Changing a nanobody against a Bacteroidota phospholipid-binding protein

The target is a pbp family phospholipid-binding protein from Bacteroidota, possibly a single domain of it: MKLISSVFKNGETIPKKYTCEGPNISPPLQFIDIPSKTYSLVLTVVDADTLGETPWVHWLVFNIPGTSNGFEEGAVSPGSIEGLCNGNTFGYEGPCPPENKHRYVFKLYALDIVLPLAPESNKETVLKLSKGHVIEEAELVGIYQKEKLIKEKVK

The starting nanobody, numbered sequentially along its chain: QVQLVESGGGLVQPGGSLRLSCAASGFTDDIVIRGWYRQAPGKQRELVARFIAGEITEYADSVKGRFTISGDNAKNTVYLQMNSLKPEDTAVYYCNAIKVLRPPLGGWDEYWGQGTQVTVSS

The two are predicted to dock like this:
């Protein structure tokens, strides 16, 4: 299984369109070679370089249909549930690092079950219930640094 | 194919304590959520406590700090320890279990006990 985007490659800068310095919409994603016994998928997007105790959750999508081939820009597959993120919001919150370059880890989990969870569920609950049911995982890492901060550092 | 049997209900004075038990039997593999709900007369059934993946506990705000959900995997039993009971805790208490279905079925099944009465009389 692979997780890719048409707008950035693994390890590349996430375009401003998908960040707090632009329209701040979710990037398009493609799910490739999903295992045949997949009943649902989970997508997480976290800031791996958060200064706090735990990575900041920017996007949580669960019960993605096992027949999904990915997400179009600014959307999720029909039937998917967007869960609770660290900003007390639901849905995609784009990169907005206060300092330096941060890594944003997009992680896709293929599950052999559908999760019996309410939409208000957070990443901890979703992943703990997924334990023992994950068939395969895939990862896509994007990086971002605010253009204002980049210009100031070069000076 | 899963049966749930509650016990431990009864009459108690305000400030008292009760411990409810819910024993699960039958095909209990893949039960991932166990919980307690209650229904007072003329009210809708409401969540009291939930035990998710054997690790995460959730409580209704009205019972936080007074009620504790726990489990004994060896006995396939979950417990609800109810302390500092109040007249508003009077209800029929139901245990609940959610079992996930592996391929080719997929999805999940929900099971309920018959309920046990808890009465807190001033």
């Amino acid at each position: 299984m692979k997780l890719i985007s048409s707008v950035f490659k693994n390890g590349e800068t996430i375009p401003k369109k998908y960040t707090c310095e632009g329209p701040n919409i979710s990037p398009p994603l493609q799910f490739i070679d999903i295992p045949s016994k997949t009943y649902s998928l989970v997508l997480t997007v976290v800031d791996a370089d958060t200064l706090g105790e735990t990575p900041w959750v920017h996007w949580l999508v669960f019960n993605i249909p096992g027949t999904s081939n990915g997400f179009e820009e600014g959307a999720v597959s029909p039937g998917s549930i967007e869960g609770l993120c660290n900003g007390n919001t639901f849905g995609y919150e784009g990169p907005c690092p206060p300092e330096n370059k941060h890594r944003y880890v997009f992680k896709l989990y293929a599950l052999d079950i559908v999760l019996p969870l309410a939409p208000e569920s957070n990443k901890e609950t979703v992943l703990k219930l997924s334990k023992g049911h994950v068939i395969e995982e895939a990862e896509l890492v994007g990086i971002y640094q605010k253009e204002k901060l980049i210009k100031e550092k070069v000076k | 194919q899963v049966q749930l049997v509650e016990s431990g209900g009864g009459l108690v004075q305000p400030g008292g304590s009760l411990r409810l038990s819910c024993a699960a039997s039958g095909f209990t593999d893949d039960i991932v959520i166990r919980g307690w709900y209650r229904q007072a007369p003329g009210k809708q059934r409401e969540l009291v406590a939930r035990f998710i993946a054997g690790e995460i506990t959730e409580y209704a705000d009205s019972v936080k700090g007074r009620f504790t959900i726990s489990g004994d995997n060896a006995k396939n039993t979950v417990y609800l320890q109810m302390n500092s009971l109040k007249p508003e805790d009077t209800a029929v208490y139901y245990c609940n279990a959610i079992k996930v279905l592996r391929p080719p079925l997929g999805g999940w099944d929900e099971y309920w006990g018959q309920g046990t009465q808890v009465t807190v009389s001033s």

Nothing here is measured; every structure and every effect on binding is a computed prediction.

The I56->N variant's engagement with the target likely fades sharply. In the parent, the starting nanobody, I56 sits in CDR2 and rests against E124, T125 and K128 on a target helix. With asparagine there, the model finds no dependable way to place the binder. Those target residues are charged or polar, but their side chains also offer hydrocarbon surface, which isoleucine probably covers better than a small amide can.

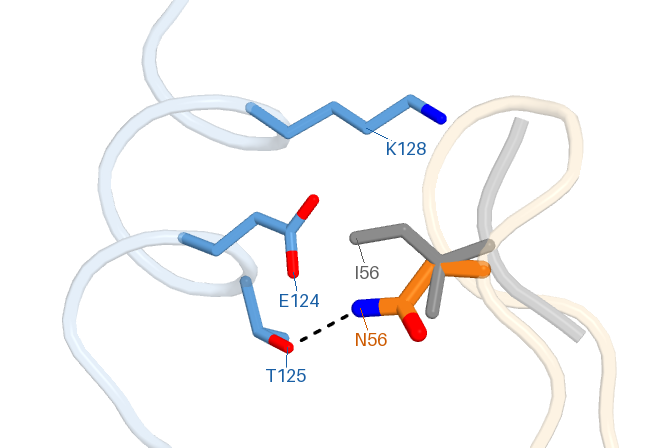
I56->N beside target E124, T125 and K128, with the old side chain gray, the new one orange and target residues blue. Here and below, any dashes link polar atoms that lie close in one sampled model; the text follows the consensus of the predictions, so the two can differ.

The predicted effect of I33->M/P103->M/L105->I/W108->Y on binding is strongly negative. In the parent's CDR3, P103 lies against target Y39 and D112, W108 against P116, and L105 grazes Y39. Over in CDR1, I33 just brushes target P116, L117 and L129. The variant has no reliable bound structure. A less rigid loop or a smaller aromatic ring could be responsible, but the changes cannot be judged separately.

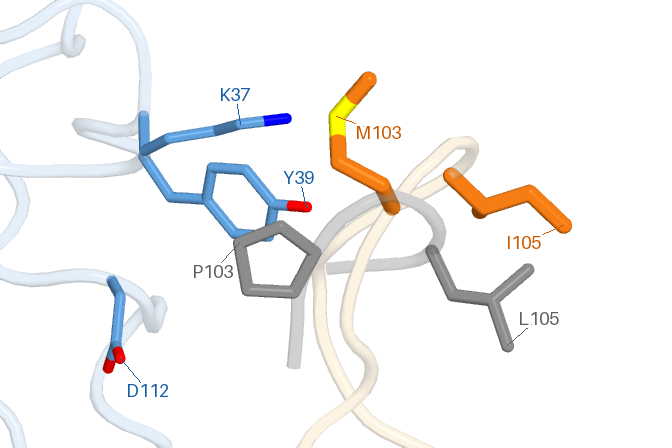
P103->M and L105->I with target K37, Y39 and D112.

The G106->N variant looks, in the model, like neither a better nor a worse binder than the parent. This CDR3 glycine only skims target Y39, whereas asparagine settles against it. The binder's R102 also gains a hydrogen bond to target H133. There is evidently room for a side chain here, but the added contacts bring no clear benefit, so the glycine stays.

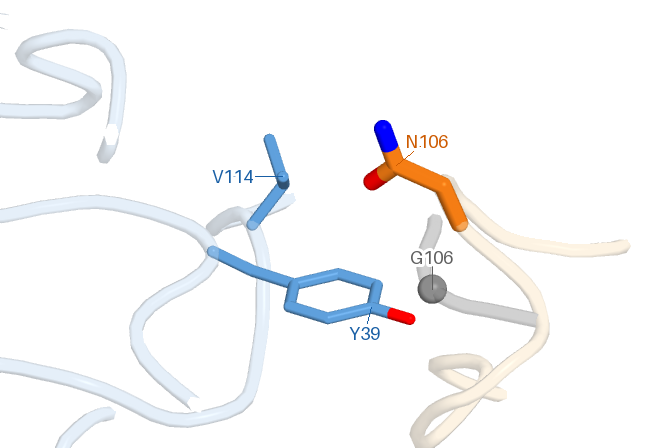
G106->N with target Y39 and V114.

For I33->L, the predicted change in binding is a decrease. Isoleucine lightly touches target P116, L117 and L129, while leucine leans more firmly on P116, and the hydrogen bond from binder R102 to target H133 appears again. These contacts do not explain the loss. Leucine branches one carbon farther from the backbone, and that shape may suit CDR1 less well despite the similar chemistry.

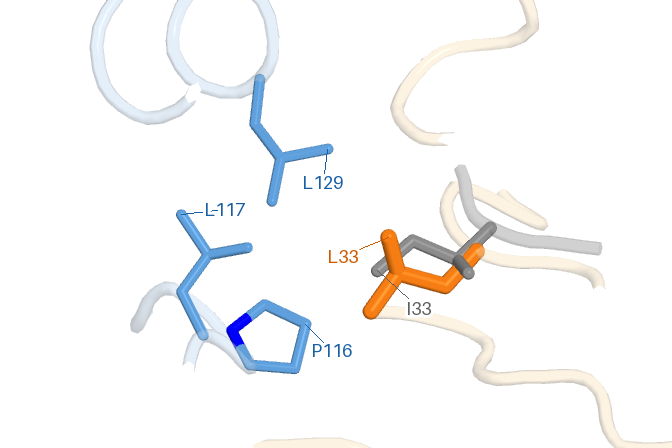
I33->L with target P116, L117 and L129.

If G106->I is introduced into the binder, binding is expected to stay about the same. Isoleucine makes real contact with target Y39, which the glycine only approaches. A polar and a nonpolar side chain have now both reached this tyrosine without a clear gain, suggesting that touching it from position 106 is worth little. The parent is unchanged.

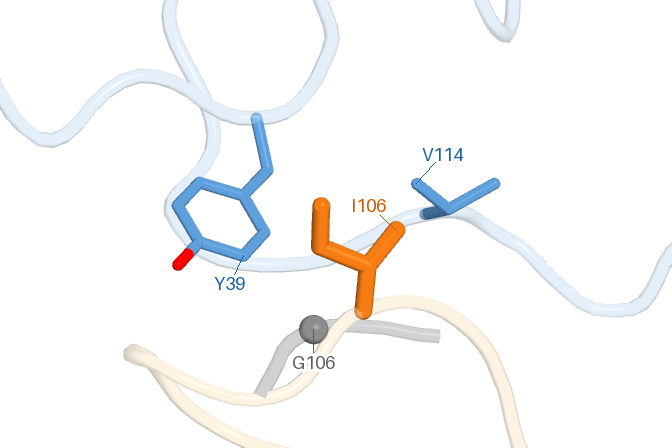
G106->I with target Y39 and V114.

With T28->I/A53->L/P103->G/W108->F, engagement with the target likely falls away steeply. The parent's T28, in CDR1, makes no lasting contact, but A53 in CDR2 meets target L129, P103 meets Y39 and D112, and W108 meets P116. The variant cannot be placed with any certainty. Leucine might crowd the helix, glycine might loosen CDR3, and phenylalanine offers less surface than tryptophan, but none can be singled out.

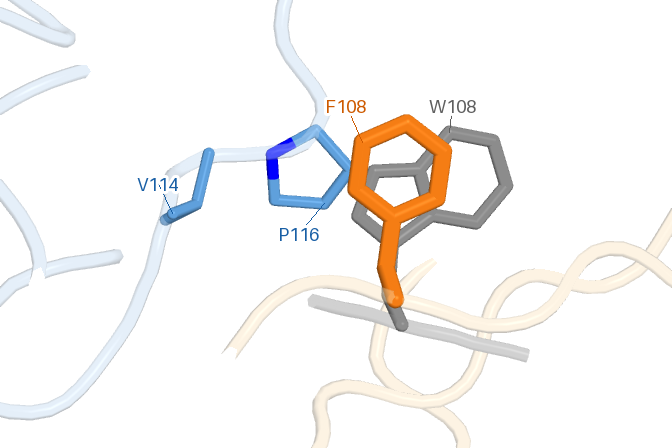
W108->F with target V114 and P116.

The computed effect of V32->Q/I52->H/P104->M/G107->W is strongly negative. In the parent, V32 in CDR1 and I52 in CDR2 sit against target L129 and T125 respectively. In CDR3, the backbone of P104 hydrogen-bonds to target Y39, and G107 brushes V114. No trustworthy complex emerges for the variant. It makes two nonpolar contacts with the helix more polar while adding bulk to CDR3, and either could be costly.

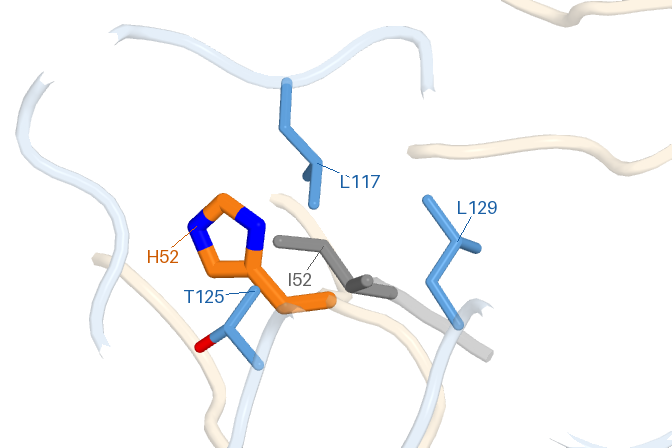
I52->H, overlaid on the parent's pose, with target L117, T125 and L129.

The A53->F variant looks like a much worse binder than the parent in the prediction. Alanine's methyl group sits against target L129, and with phenylalanine the binder's position becomes uncertain. An aromatic ring is normally a good partner for leucine, so the likely trouble is size: CDR2 may lie too close to the helix to fit one.

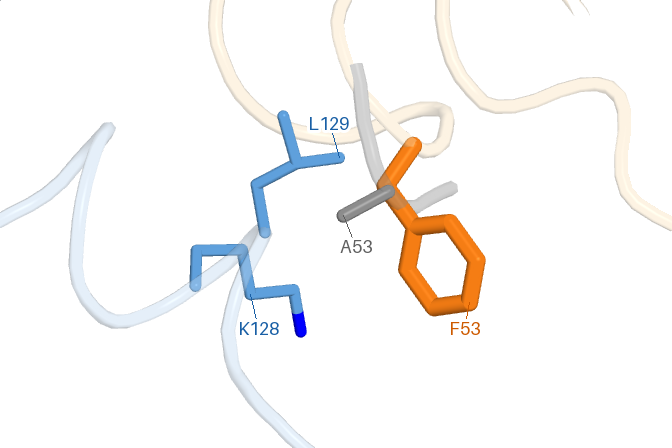
A53->F with target K128 and L129.

For R34->M, the model predicts essentially no change in binding. Neither the arginine nor the methionine at this CDR1 position keeps contact with the target. Removing the positive charge seems to matter little this far from the interface, and the change is not kept.

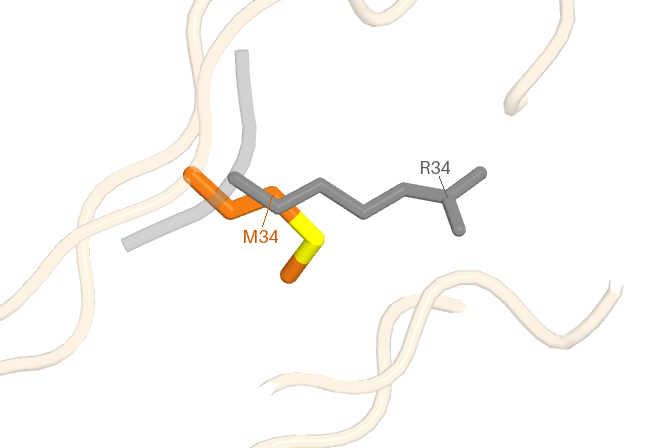
R34->M, with no target residue near enough to draw.

If P103->I is introduced, binding is predicted to improve, and this variant becomes the parent. Proline lies against target Y39 and D112, whereas isoleucine only grazes Y39. Next door, binder P104 trades its backbone hydrogen bond to Y39 for side-on contact with that residue. Binder R102 gains the hydrogen bond to target H133, and A53 loses its contact with L129. The H133 bond has already appeared without any improvement, so it is an unconvincing explanation alone. Replacing the proline may instead let CDR3 settle more comfortably.

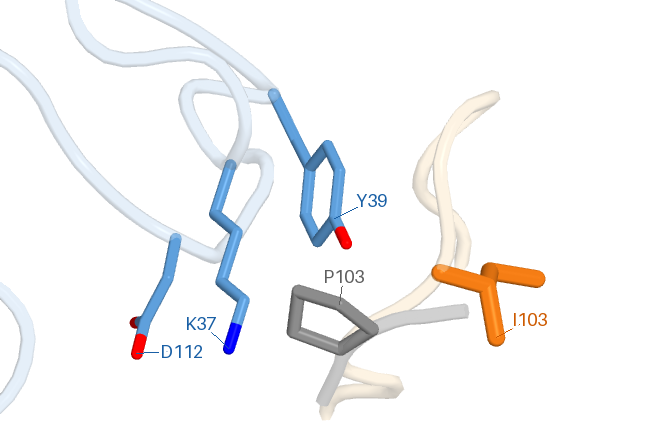
P103->I with target K37, Y39 and D112.

The V32->G/V100->L/I103->D/L105->E variant's engagement with the target likely strengthens, and all four changes carry forward into the new parent. In CDR3, valine at 100 touches target I113 and P116; the longer leucine keeps both and also reaches L129. Position 32 largely gives up L129 on becoming glycine, while binder A53 regains it. D103 grazes target Y39 as the isoleucine did, and E105 loses the leucine's faint touch on V114.

Leucine bridging the target's loop and helix is an appealing explanation, with the new acidic residues presumably facing water. Still, the gain belongs to the set, since none of these changes is tested alone.

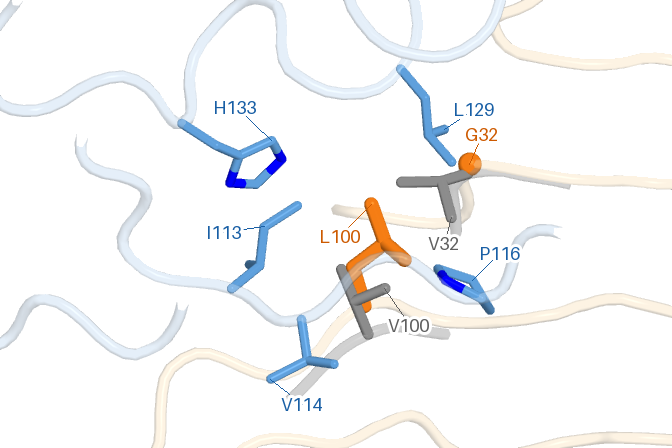
V100->L and V32->G with target I113, V114, P116, L129 and H133.

The predicted effect of T28->I is neutral. This CDR1 position stays clear of the target with either side chain, so the added hydrophobic surface has no target residue to cover. Elsewhere, binder I52 picks up a contact with target L117, but that brings no evident advantage, and the parent keeps its threonine.

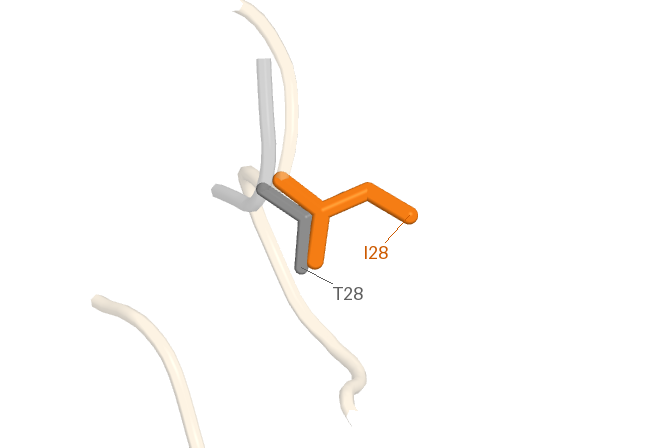
T28->I, with no target residue in drawing range.

The L100->Q variant is modelled as a far worse binder than the parent. Leucine nestles among target I113, P116 and L129, all nonpolar, and with glutamine the model no longer settles on a bound arrangement. The two side chains are broadly similar in size, which points to polarity as the problem. An amide buried here would probably give up its hydrogen bonds to water and find few replacements.

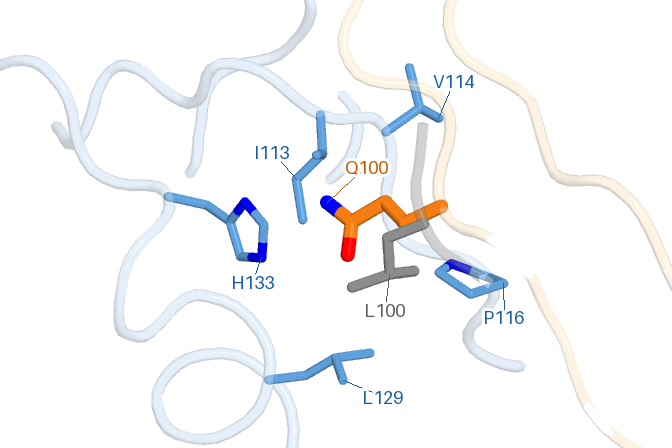
L100->Q, overlaid on the parent's pose, with target I113, V114, P116, L129 and H133.

For G106->T, the predicted change in binding is an increase, and this variant takes over as the parent. The glycine brushes target V114, while threonine has no persistent contact at all, so contacts do not account for the gain. Threonine could restrict the CDR3 backbone in a useful way. However, the similarly branched isoleucine was neutral here in an earlier parent, so any such benefit may depend on the hydroxyl group or on the intervening changes.

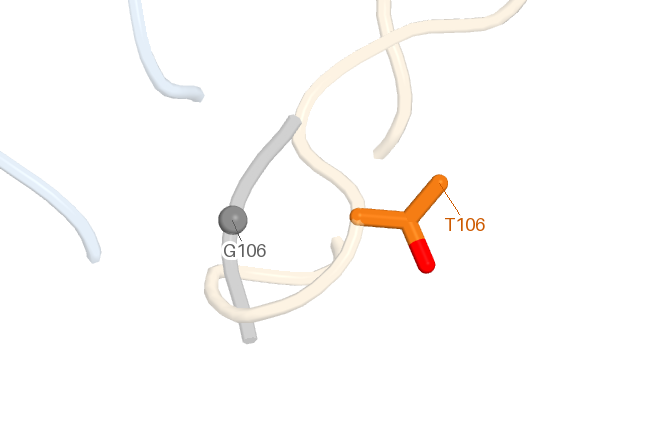
G106->T, with the parent overlaid on the variant's pose and no target residue near enough to draw.

If I33->L/E55->S/P104->K/G107->H is introduced, binding is expected to weaken greatly. In the parent, I33 now rests on target L129, P104 rests on Y39, and G107 skims V114. E55, in CDR2, lies along target K128 and forms a salt bridge with it. The variant yields no convincing complex. Serine cannot supply that charge pairing, and I33->L was already unfavorable in the starting design, but each change's share of the loss is unknown.

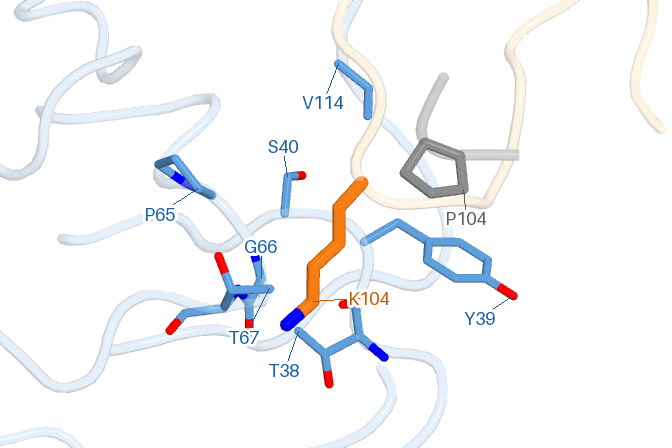
P104->K, overlaid on the parent's pose, with target T38, Y39, S40, P65, G66, T67 and V114.

With T28->I made in the current parent, engagement with the target likely remains steady. Once again, neither threonine nor isoleucine holds a contact with the target. The same result in two backgrounds suggests that this part of CDR1 has little influence on the interface, and the change is left behind.

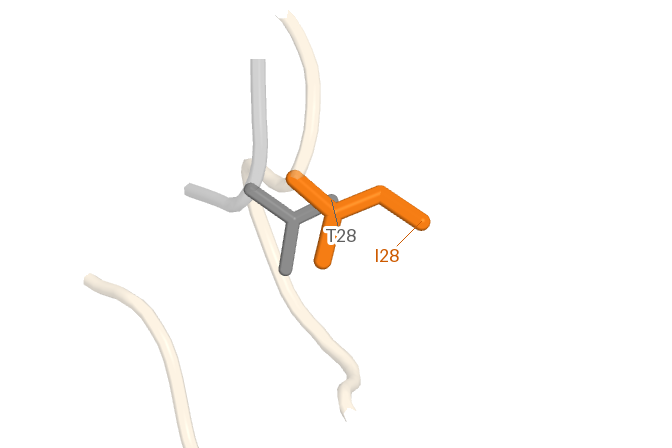
T28->I, with no target residue close enough to show.

The modelled effect of L100->H is strongly negative. Leucine's contacts with target I113, P116 and L129 give way to a complex that cannot be reliably predicted. Histidine is flat, rigid and polar, and probably fits this greasy patch poorly. Together with the glutamine result, it suggests that position 100 needs a nonpolar side chain.

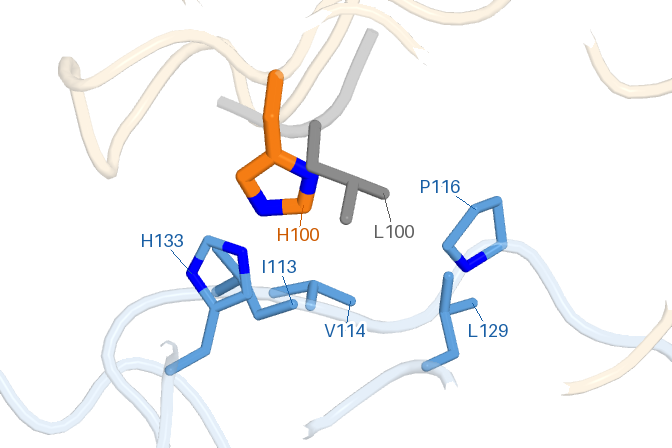
L100->H, overlaid on the parent's pose, with target I113, V114, P116, L129 and H133.

The I56->M/E58->K/L100->I/G107->Y variant looks, by prediction, like a much worse binder than the parent. Beforehand, I56 covers target E124, T125 and K128, L100 spans I113, P116 and L129, G107 brushes V114, and E58 in CDR2 has no regular contact. Afterward, no binding position is well supported. The swaps at 56 and 100 stay nonpolar, so shape may matter there too, although the charge reversal or the bulky tyrosine could equally be responsible.

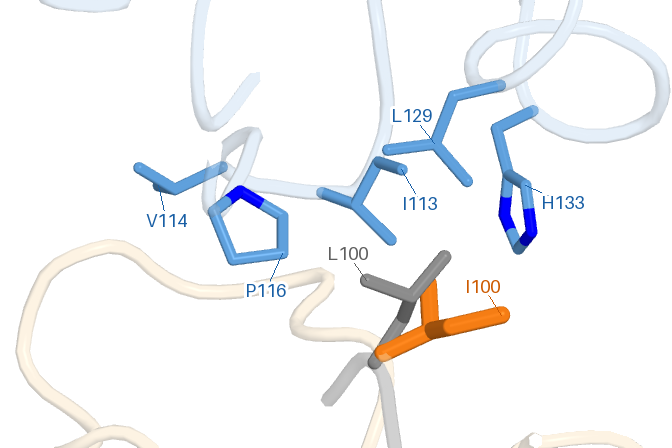
L100->I, overlaid on the parent's pose, with target I113, V114, P116, L129 and H133.

The best design overall is the G106->T variant, which differs from the start by V32->G/V100->L/P103->D/L105->E/G106->T. It is predicted to bind far better than the starting nanobody, and its interface is modelled with confidence.

Its sequence is: QVQLVESGGGLVQPGGSLRLSCAASGFTDDIGIRGWYRQAPGKQRELVARFIAGEITEYADSVKGRFTISGDNAKNTVYLQMNSLKPEDTAVYYCNAIKLLRDPETGWDEYWGQGTQVTVSS

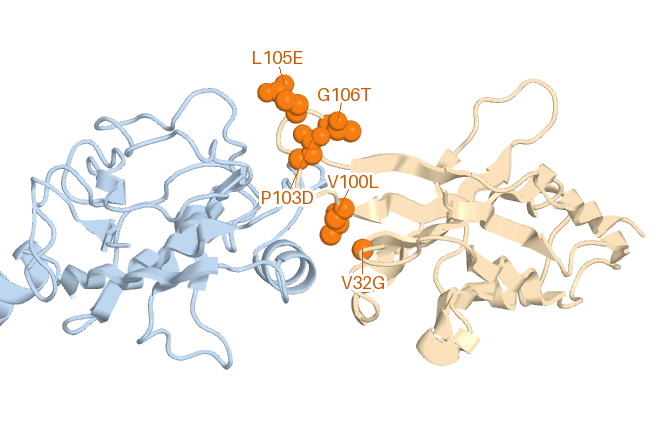
The whole final complex, with the target pale blue, the binder pale orange and side chains that differ from the start as orange spheres.

The predictions favor a binder that covers the nonpolar patch where the target's I113 and P116 meet L129 on the helix. Leucine at binder position 100 spans all three, with I98 also against P116, W108 along V114, L115 and P116, and I33 against L129. On the helix, they favor a close, mostly aliphatic fit from CDR2: I52 on T125 and L129, a small A53 on K128 and L129, and I56 across E124, T125 and K128.

Around that core, the best model pairs binder E55 with target K128 and binder R102 with target D112, and rests P104 on Y39. These contacts, like those of I52, I98 and W108, are never tested by a single change. Farther out in CDR3, the predictions favor replacing the proline at 103 and using threonine at 106, and they accept acidic residues at 103 and 105.

They disfavor polar side chains at 56 and 100, a large ring at 53 and leucine at 33. Extra contact with target Y39 from position 106 offers no predicted gain, and neither do the nonpolar swaps at 28 and 34, which stay out of the target's reach.